# Nanobody variants against a bacterial ArsR family transcriptional regulator

Target, an ArsR family regulator: MGDQAIDTFRSCIPLFHALGDPARQDIILLLAETERLTVNEIADQSRLSRPAISHHLKILKDQGLVVTEQQGTKRFYSLTLEDSVSMLKKLISLVEETCM

Starting nanobody (VHH): QVQLVESGGGLVQAGGSLRLSCAASGFNSIAYDWYWYRQAPGKEREWVAAINRLGDSTRYADSVKGRFTISRDNAKNTVYLQMNSLKPEDTAVYYCNVERRLPTIPDKSYWGQGTQVTVSA

Predicted starting complex, target first:
Amino acid sequence: MGDQAIDTFRSCIPLFHALGDPARQDIILLLAETERLTVNEIADQSRLSRPAISHHLKILKDQGLVVTEQQGTKRFYSLTLEDSVSMLKKLISLVEETCM
Amino acid sequence: QVQLVESGGGLVQAGGSLRLSCAASGFNSIAYDWYWYRQAPGKEREWVAAINRLGDSTRYADSVKGRFTISRDNAKNTVYLQMNSLKPEDTAVYYCNVERRLPTIPDKSYWGQGTQVTVSA
Repeated sequence: MGDQAIDTFRSCIPLFHALGDPARQDIILLLAETERLTVNEIADQSRLSRPAISHHLKILKDQGLVVTEQQGTKRFYSLTLEDSVSMLKKLISLVEETCM
Repeated sequence: QVQLVESGGGLVQAGGSLRLSCAASGFNSIAYDWYWYRQAPGKEREWVAAINRLGDSTRYADSVKGRFTISRDNAKNTVYLQMNSLKPEDTAVYYCNVERRLPTIPDKSYWGQGTQVTVSA
């Protein structure tokens, strides 16, 4: 039955939305290259404005793709992909079971 | 500190094989394409091989196609160049290079120091 696959796919829609923007993809790649970065460090490496970077980081954080850690006066962003990867693996498994 | 270190060069007789490695440190190369170049004495540096950041596309200069194979191991942050059926004209210093080209982030490029490959007749 496809109800579980459809529900899982729809649960992934916000993740796909968060990942479907080149700026957010590039931020993820920067954080994959460097363990953690502040907003200013990301913005200094980007063609986008600091407000745009901050906006994209909020979207990533709300979807659980990044976490923050306060260290002194600095707030660091780093990747946290475990839950999102688990969700994608579940979707792939269901597709393989029902469509392959 | 960002560093690319080539290894595996040396002296080999024509028809022999060598495997070059290039290890990246100080950054994760996941977003980078890898290239091998070589420079023989008195000649300009020439491109030899490339592998994209996904590892699913490789390209080779005509002079080495069918003899050389580029591969990457992201877990070890390392690229390899397997060189078979070596010829004296393959004698050169071999350099690895990485490039990151992303839509919203400025381009970046790093070069290694090179490793000597000498192929005797």

The site comprised target helix residues P22, A23, D26, L29, L30, A32, E33 and Q45, and loop residues S46, R47 and L48. The binder's CDR1 lay against L29, A32 and E33, while CDR3 reached E33 and ran across the rest of the site. Numbering is sequential along each chain and follows no antibody scheme.

All structures and binding outcomes here are computed predictions, with no affinity measurements behind them. Each variant carried one binder mutation and was compared with the template, the best design up to that point.

## 1. K to P at position 108

Versus the template, K to P at position 108 was predicted to bind worse. In CDR3, K108 had only grazed target Q45, and the variant could not be placed reliably. So marginal a contact hardly explains the loss, though proline may have constrained the loop.

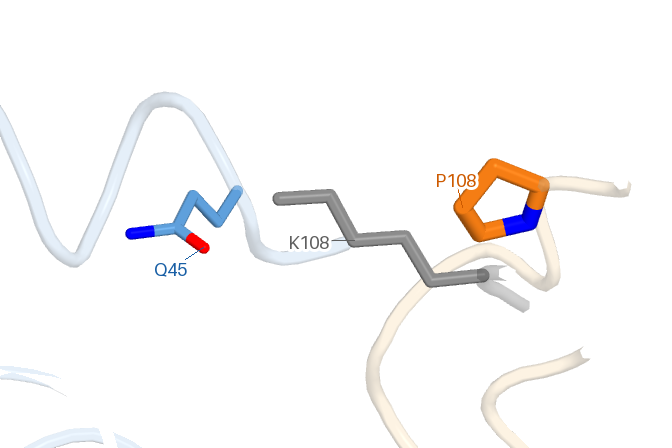
K to P at position 108 near target Q45, with the old side chain gray, the new one orange and target residues blue. In every panel, a dashed line is a polar contact in that particular model; some don't hold up in repeat predictions, and the text doesn't count them.

## 2. I to F at position 30

I to F at position 30 made the nanobody a poorer predicted binder. I30 in CDR1 had rested against target A32, and no dependable pose emerged with F30. An aromatic ring keeps the hydrophobic character but changes the shape, so hydrophobicity alone appeared insufficient.

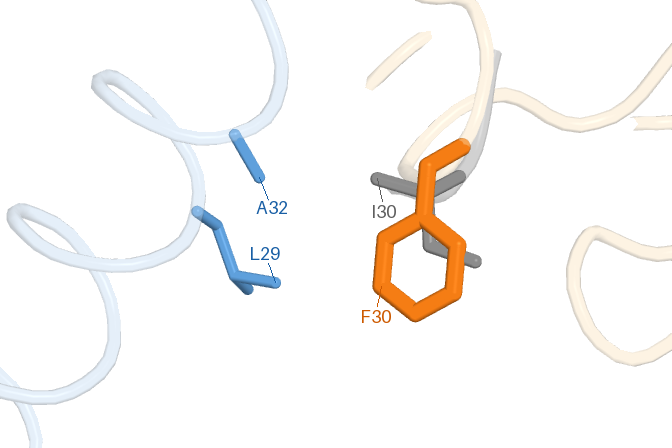
I to F at position 30, with target L29 and A32.

## 3. K to Y at position 108

For K to Y at position 108, the model expected binding to fall. The glancing contact of K108 with target Q45 gave way to an uncertain pose. Tyrosine and proline both remove a flexible, positively charged side chain, which may matter in ways the contacts did not reveal.

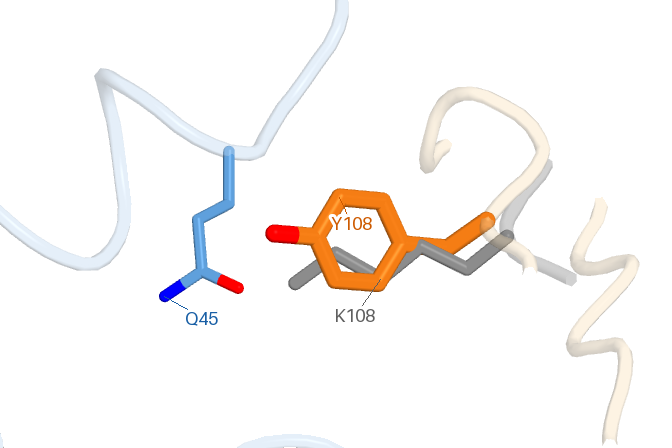
K to Y at position 108, with target Q45.

## 4. I to P at position 105

Once I to P at position 105 was in the sequence, predicted affinity was far lower. I105 in CDR3 had packed against target D26, L30 and S46 while its backbone hydrogen-bonded to R47. The variant's placement was unresolved, but proline could plausibly have disturbed both the packing and the backbone geometry.

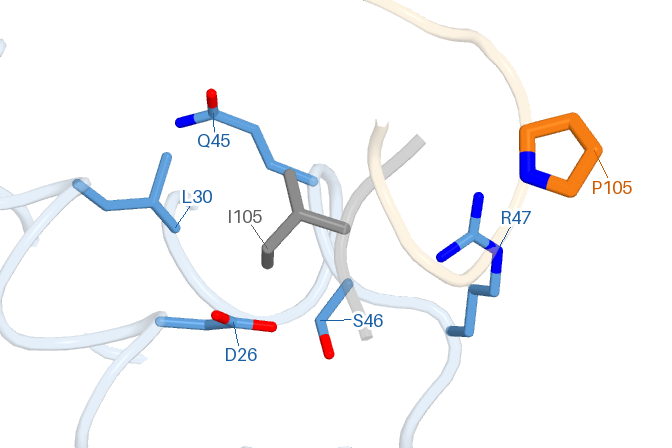
I to P at position 105, laid onto the earlier design's pose, with target D26, L30, Q45, S46 and R47.

## 5. F to H at position 27

With F to H at position 27, the modelled interaction was essentially unaffected. H27 lay against target E33 as F27 had, suggesting that either flat ring could serve at this CDR1 position. Elsewhere, binder P106 gained packing with target R47, and binder Y32 lost its packing with E33. The template kept F27.

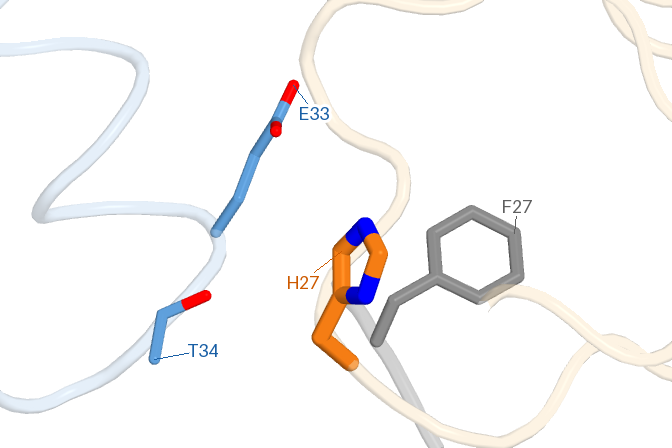
F to H at position 27, with target E33 and T34.

## 6. R to G at position 100

Introducing R to G at position 100 gave much looser predicted binding. R100 in CDR3 had formed a salt bridge with target E33, and the glycine variant had no trustworthy pose. Losing the charge pair was the likely cause, although glycine may also have made the loop more flexible.

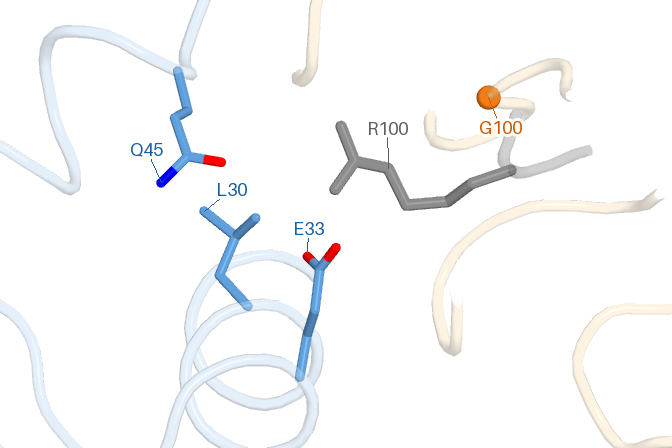
R to G at position 100, with target L30, E33 and Q45.

## 7. N to T at position 28

Versus the template, N to T at position 28 was predicted to bind about equally well. N28 in CDR1 had packed against target E33 and shared a backbone-to-backbone hydrogen bond with it, whereas T28 only brushed A32 and E33. Those contacts therefore seemed dispensable. The mutation was not carried forward.

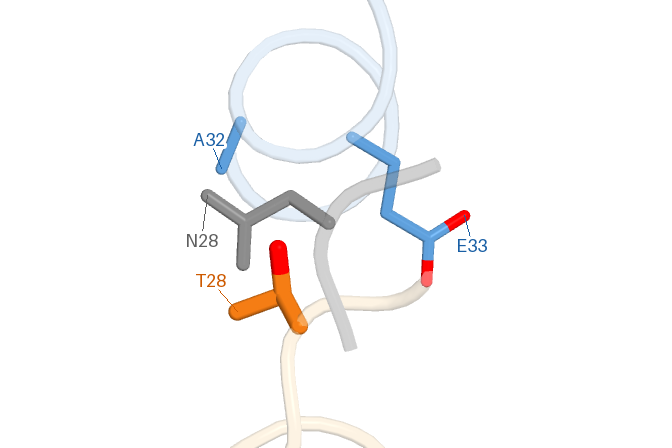
N to T at position 28, with target A32 and E33.

## 8. T to N at position 104

T to N at position 104 made the nanobody a weaker binder in the model. T104 in CDR3 had packed against target A23 and L48, hydrogen-bonded to D26 through its hydroxyl, and bonded through its backbone to D26, S46 and R47. No reliable pose was found with N104. Asparagine can also form hydrogen bonds, but probably lacked the compact, partly nonpolar shape this spot required.

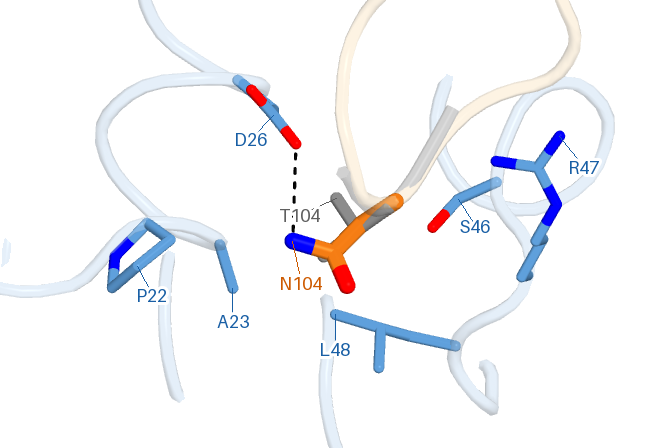
T to N at position 104, with target P22, A23, D26, S46, R47 and L48.

## 9. Y to K at position 32

For Y to K at position 32, binding was expected to fall. Y32 in CDR1 had both hydrogen-bonded to target E33 and packed against it, and the variant's position on the target was uncertain. Lysine offered a complementary charge, which apparently did not make up for the ring and hydroxyl.

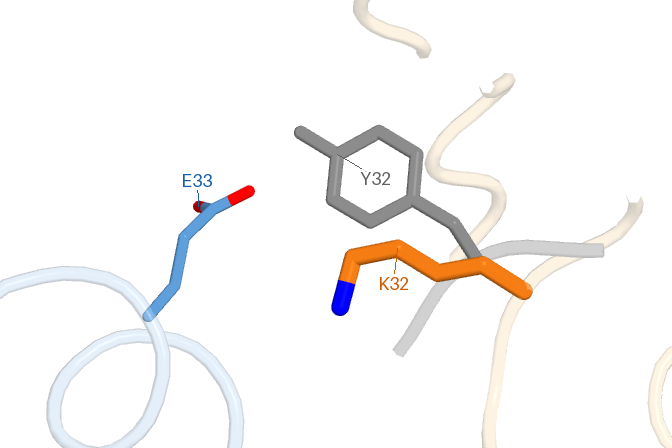
Y to K at position 32, with target E33.

## 10. Y to R at position 32

With Y to R at position 32 in place, computed affinity was lower. Again no convincing pose replaced the one in which Y32 had bonded to and covered target E33. Binder R100 already paired with that glutamate, so further positive charge may have had little to add.

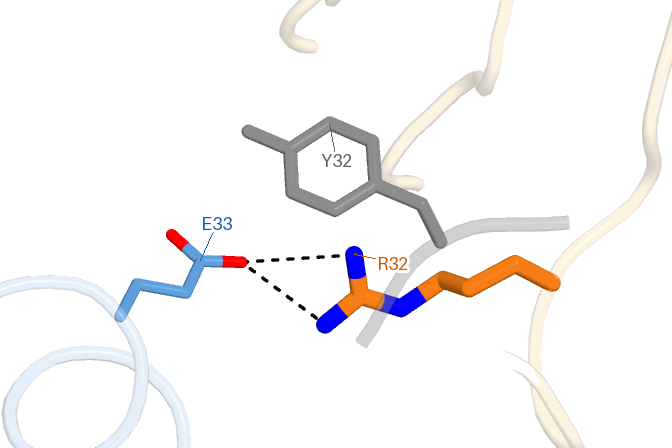
Y to R at position 32, with target E33.

## 11. I to V at position 105

The predicted interaction benefited from I to V at position 105. V105 kept the packing against target L30 and S46 and the backbone hydrogen bond to R47, but traded contact with D26 for contact with Q45. Valine is branched and hydrophobic like isoleucine but one carbon smaller, which may have let the loop settle more comfortably. This variant became the template.

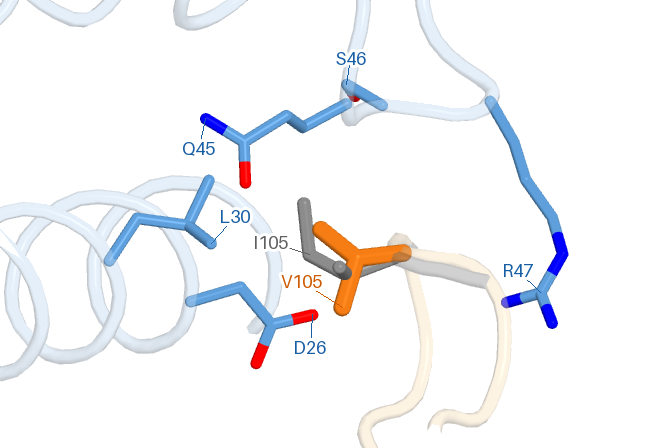
I to V at position 105, with target D26, L30, Q45, S46 and R47.

## 12. P to V at position 106

Introducing P to V at position 106 gave much tighter predicted binding. P106 in CDR3 had only skimmed target Q45, S46 and R47, whereas V106 packed against Q45 and formed a backbone-to-backbone hydrogen bond with it. Proline lacks an amide hydrogen, so the gain may have come from restoring that donor and freeing the backbone.

Other binder residues changed contacts too: R100 gained a hydrogen bond to target Q45, T104 packed against P22, and D107 formed a salt bridge with R47, while V105 stopped packing against Q45 and S46. The new template carried both V105 and V106.

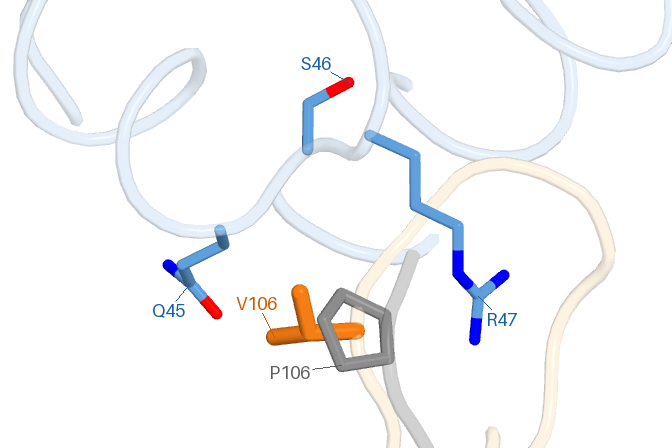
P to V at position 106, with target Q45, S46 and R47.

## 13. L to N at position 102

Versus the template, L to N at position 102 was predicted to bind far worse. L102 in CDR3 had packed against target D26 and L29. N102 kept the D26 contact and the backbone hydrogen bond to R47 but no longer reached L29, and binder T104 lost touch with target P22. A polar amide was probably a poor substitute for leucine against this nonpolar part of the helix.

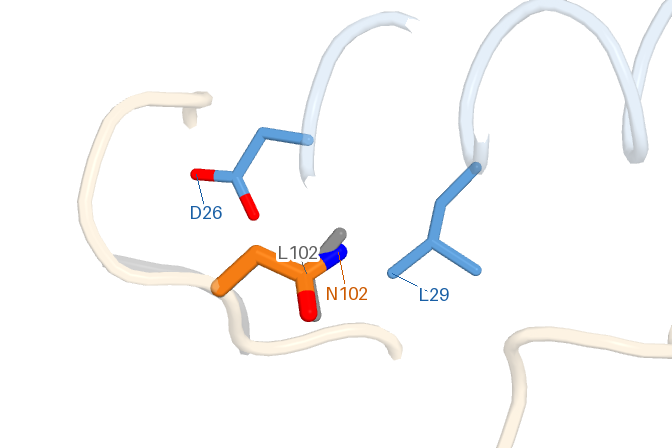
L to N at position 102, with target D26 and L29.

## 14. T to K at position 104

T to K at position 104 made the nanobody a much poorer predicted binder. K104 retained backbone hydrogen bonds to target S46 and R47 and contact with L48, but lost the bonds to D26 and the packing against P22 and A23. Binder L102 also lost its D26 contact and its backbone bond to R47. Despite its charge, lysine formed no salt bridge with D26. As with asparagine, the larger side chain seemed not to fit.

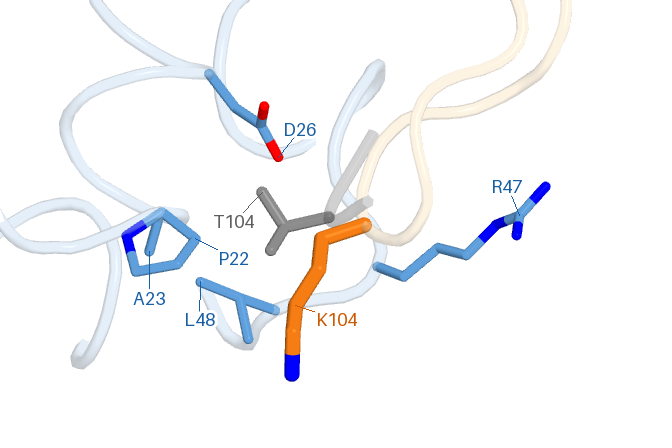
T to K at position 104, with target P22, A23, D26, R47 and L48.

## 15. D to Y at position 107

For D to Y at position 107, the model expected binding to drop. The salt bridge between this CDR3 aspartate and target R47 was reduced to a faint contact with Y107. Binder V105 gained packing against target D26, which apparently did not offset the lost charge pair.

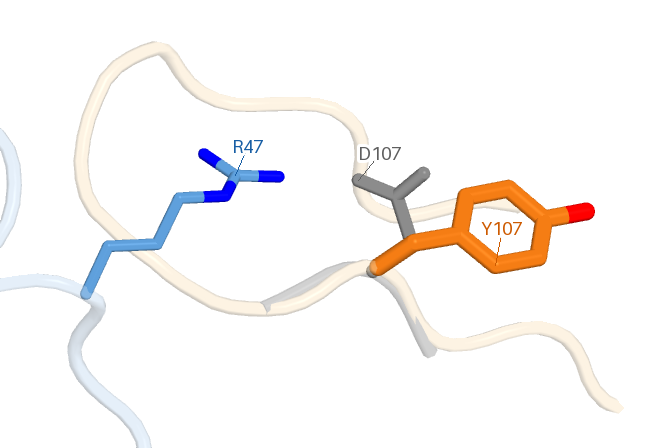
D to Y at position 107, with target R47.

## 16. Y to K at position 32

Once Y to K at position 32 was in the template carrying V105 and V106, predicted affinity was far lower. This time a pose was obtained: K32 formed a salt bridge with target E33 in place of the tyrosine's hydrogen bond and packing, and binder V105 gained contact with target D26. Together with variants 9 and 10, this suggested that tyrosine's rigid ring and hydroxyl were worth more here than a flexible positive side chain.

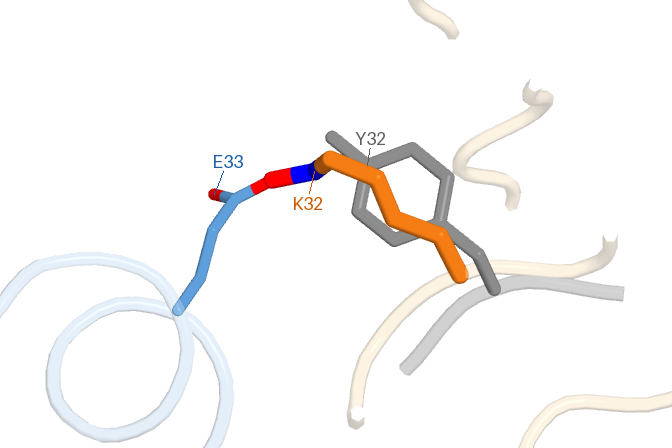
Y to K at position 32, with target E33.

## 17. V to Q at position 105

The modelled interaction suffered greatly from V to Q at position 105. Q105 kept valine's contact with target L30 and its backbone hydrogen bond to R47, and also packed against D26 and S46. Broader contact thus did not mean better predicted binding, perhaps because a polar amide was being buried beside L30 without a hydrogen-bond partner.

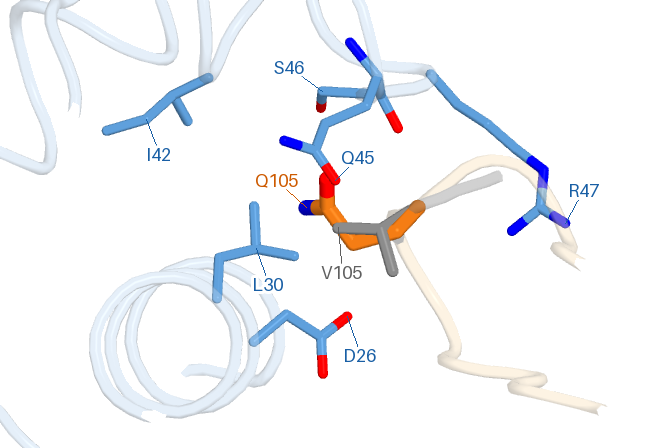
V to Q at position 105, with target D26, L30, I42, Q45, S46 and R47.

## 18. I to T at position 30

Introducing I to T at position 30 gave much looser computed binding. In this template I30 only just reached target A32, and T30 made no persistent contact with the target. That small change did not explain so large a loss. Since phenylalanine had also fared worse, isoleucine's particular shape may have supported the CDR1 conformation.

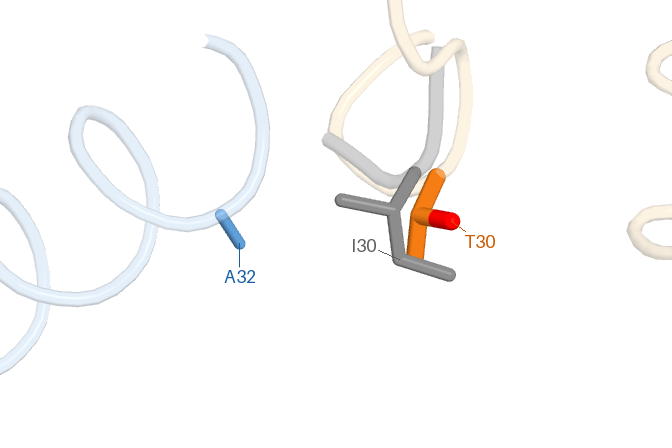
I to T at position 30, with target A32.

## 19. V to E at position 105

Versus the template, V to E at position 105 was predicted to bind far worse. V105 had sat against target L30 with its backbone bonded to R47, and the glutamate variant could not be positioned with confidence. A carboxylate next to nonpolar L30 and acidic D26 was probably unfavorable, consistent with a preference for a small, branched hydrophobic residue.

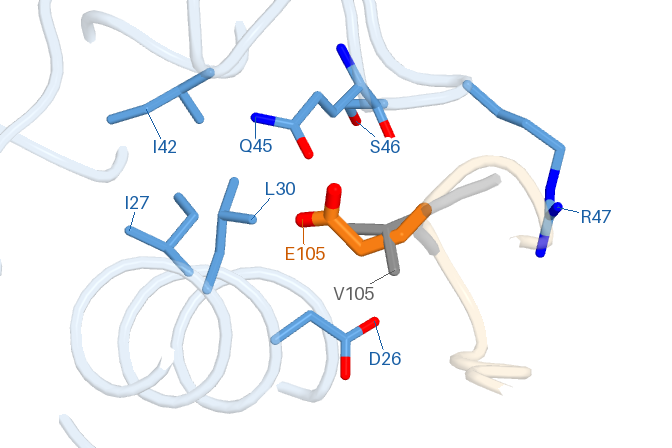
V to E at position 105, with target D26, I27, L30, I42, Q45, S46 and R47.

## Final design and what the target favors

The best design was variant 12, combining I to V at position 105 with P to V at position 106. It was predicted to bind far better than the starting nanobody, with a confidently modelled interface.

Final sequence: QVQLVESGGGLVQAGGSLRLSCAASGFNSIAYDWYWYRQAPGKEREWVAAINRLGDSTRYADSVKGRFTISRDNAKNTVYLQMNSLKPEDTAVYYCNVERRLPTVVDKSYWGQGTQVTVSA

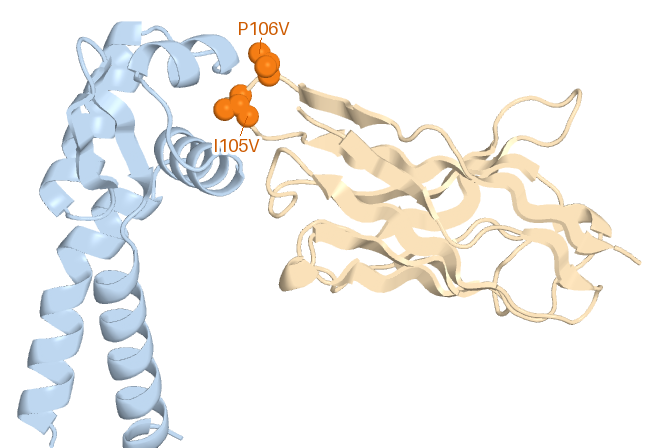
The whole final complex, with the target pale blue, the binder pale orange and the side chains that differ from the start as orange spheres.

The predictions favored an interface carried mainly by CDR3, whose backbone at positions 102 to 105 hydrogen-bonded to target R47. Binder position 102 favored hydrophobic leucine against target L29, and 104 favored compact threonine, bonding to D26 amid P22, A23 and L48. Position 105 did best with a small, branched hydrophobe against L30. At 106, valine allowed backbone pairing with target Q45.

Charge was favored at specific places, with binder R100 opposite target E33 and binder D107 opposite target R47. In CDR1, Y32 was the preferred partner for E33, while positions 27 and 28 tolerated the similar-sized replacements tried. Binder I30 and K108 were best retained, although their sparse contacts did not show why.

The predictions argued against proline at 105, 106 or 108, polar or charged replacements at 102 and 105, larger side chains at 104, and positive residues at 32. They also argued against removing either salt bridge. Added contacts or a new charge pair did not ensure better predicted binding when they displaced a side chain that already suited its site.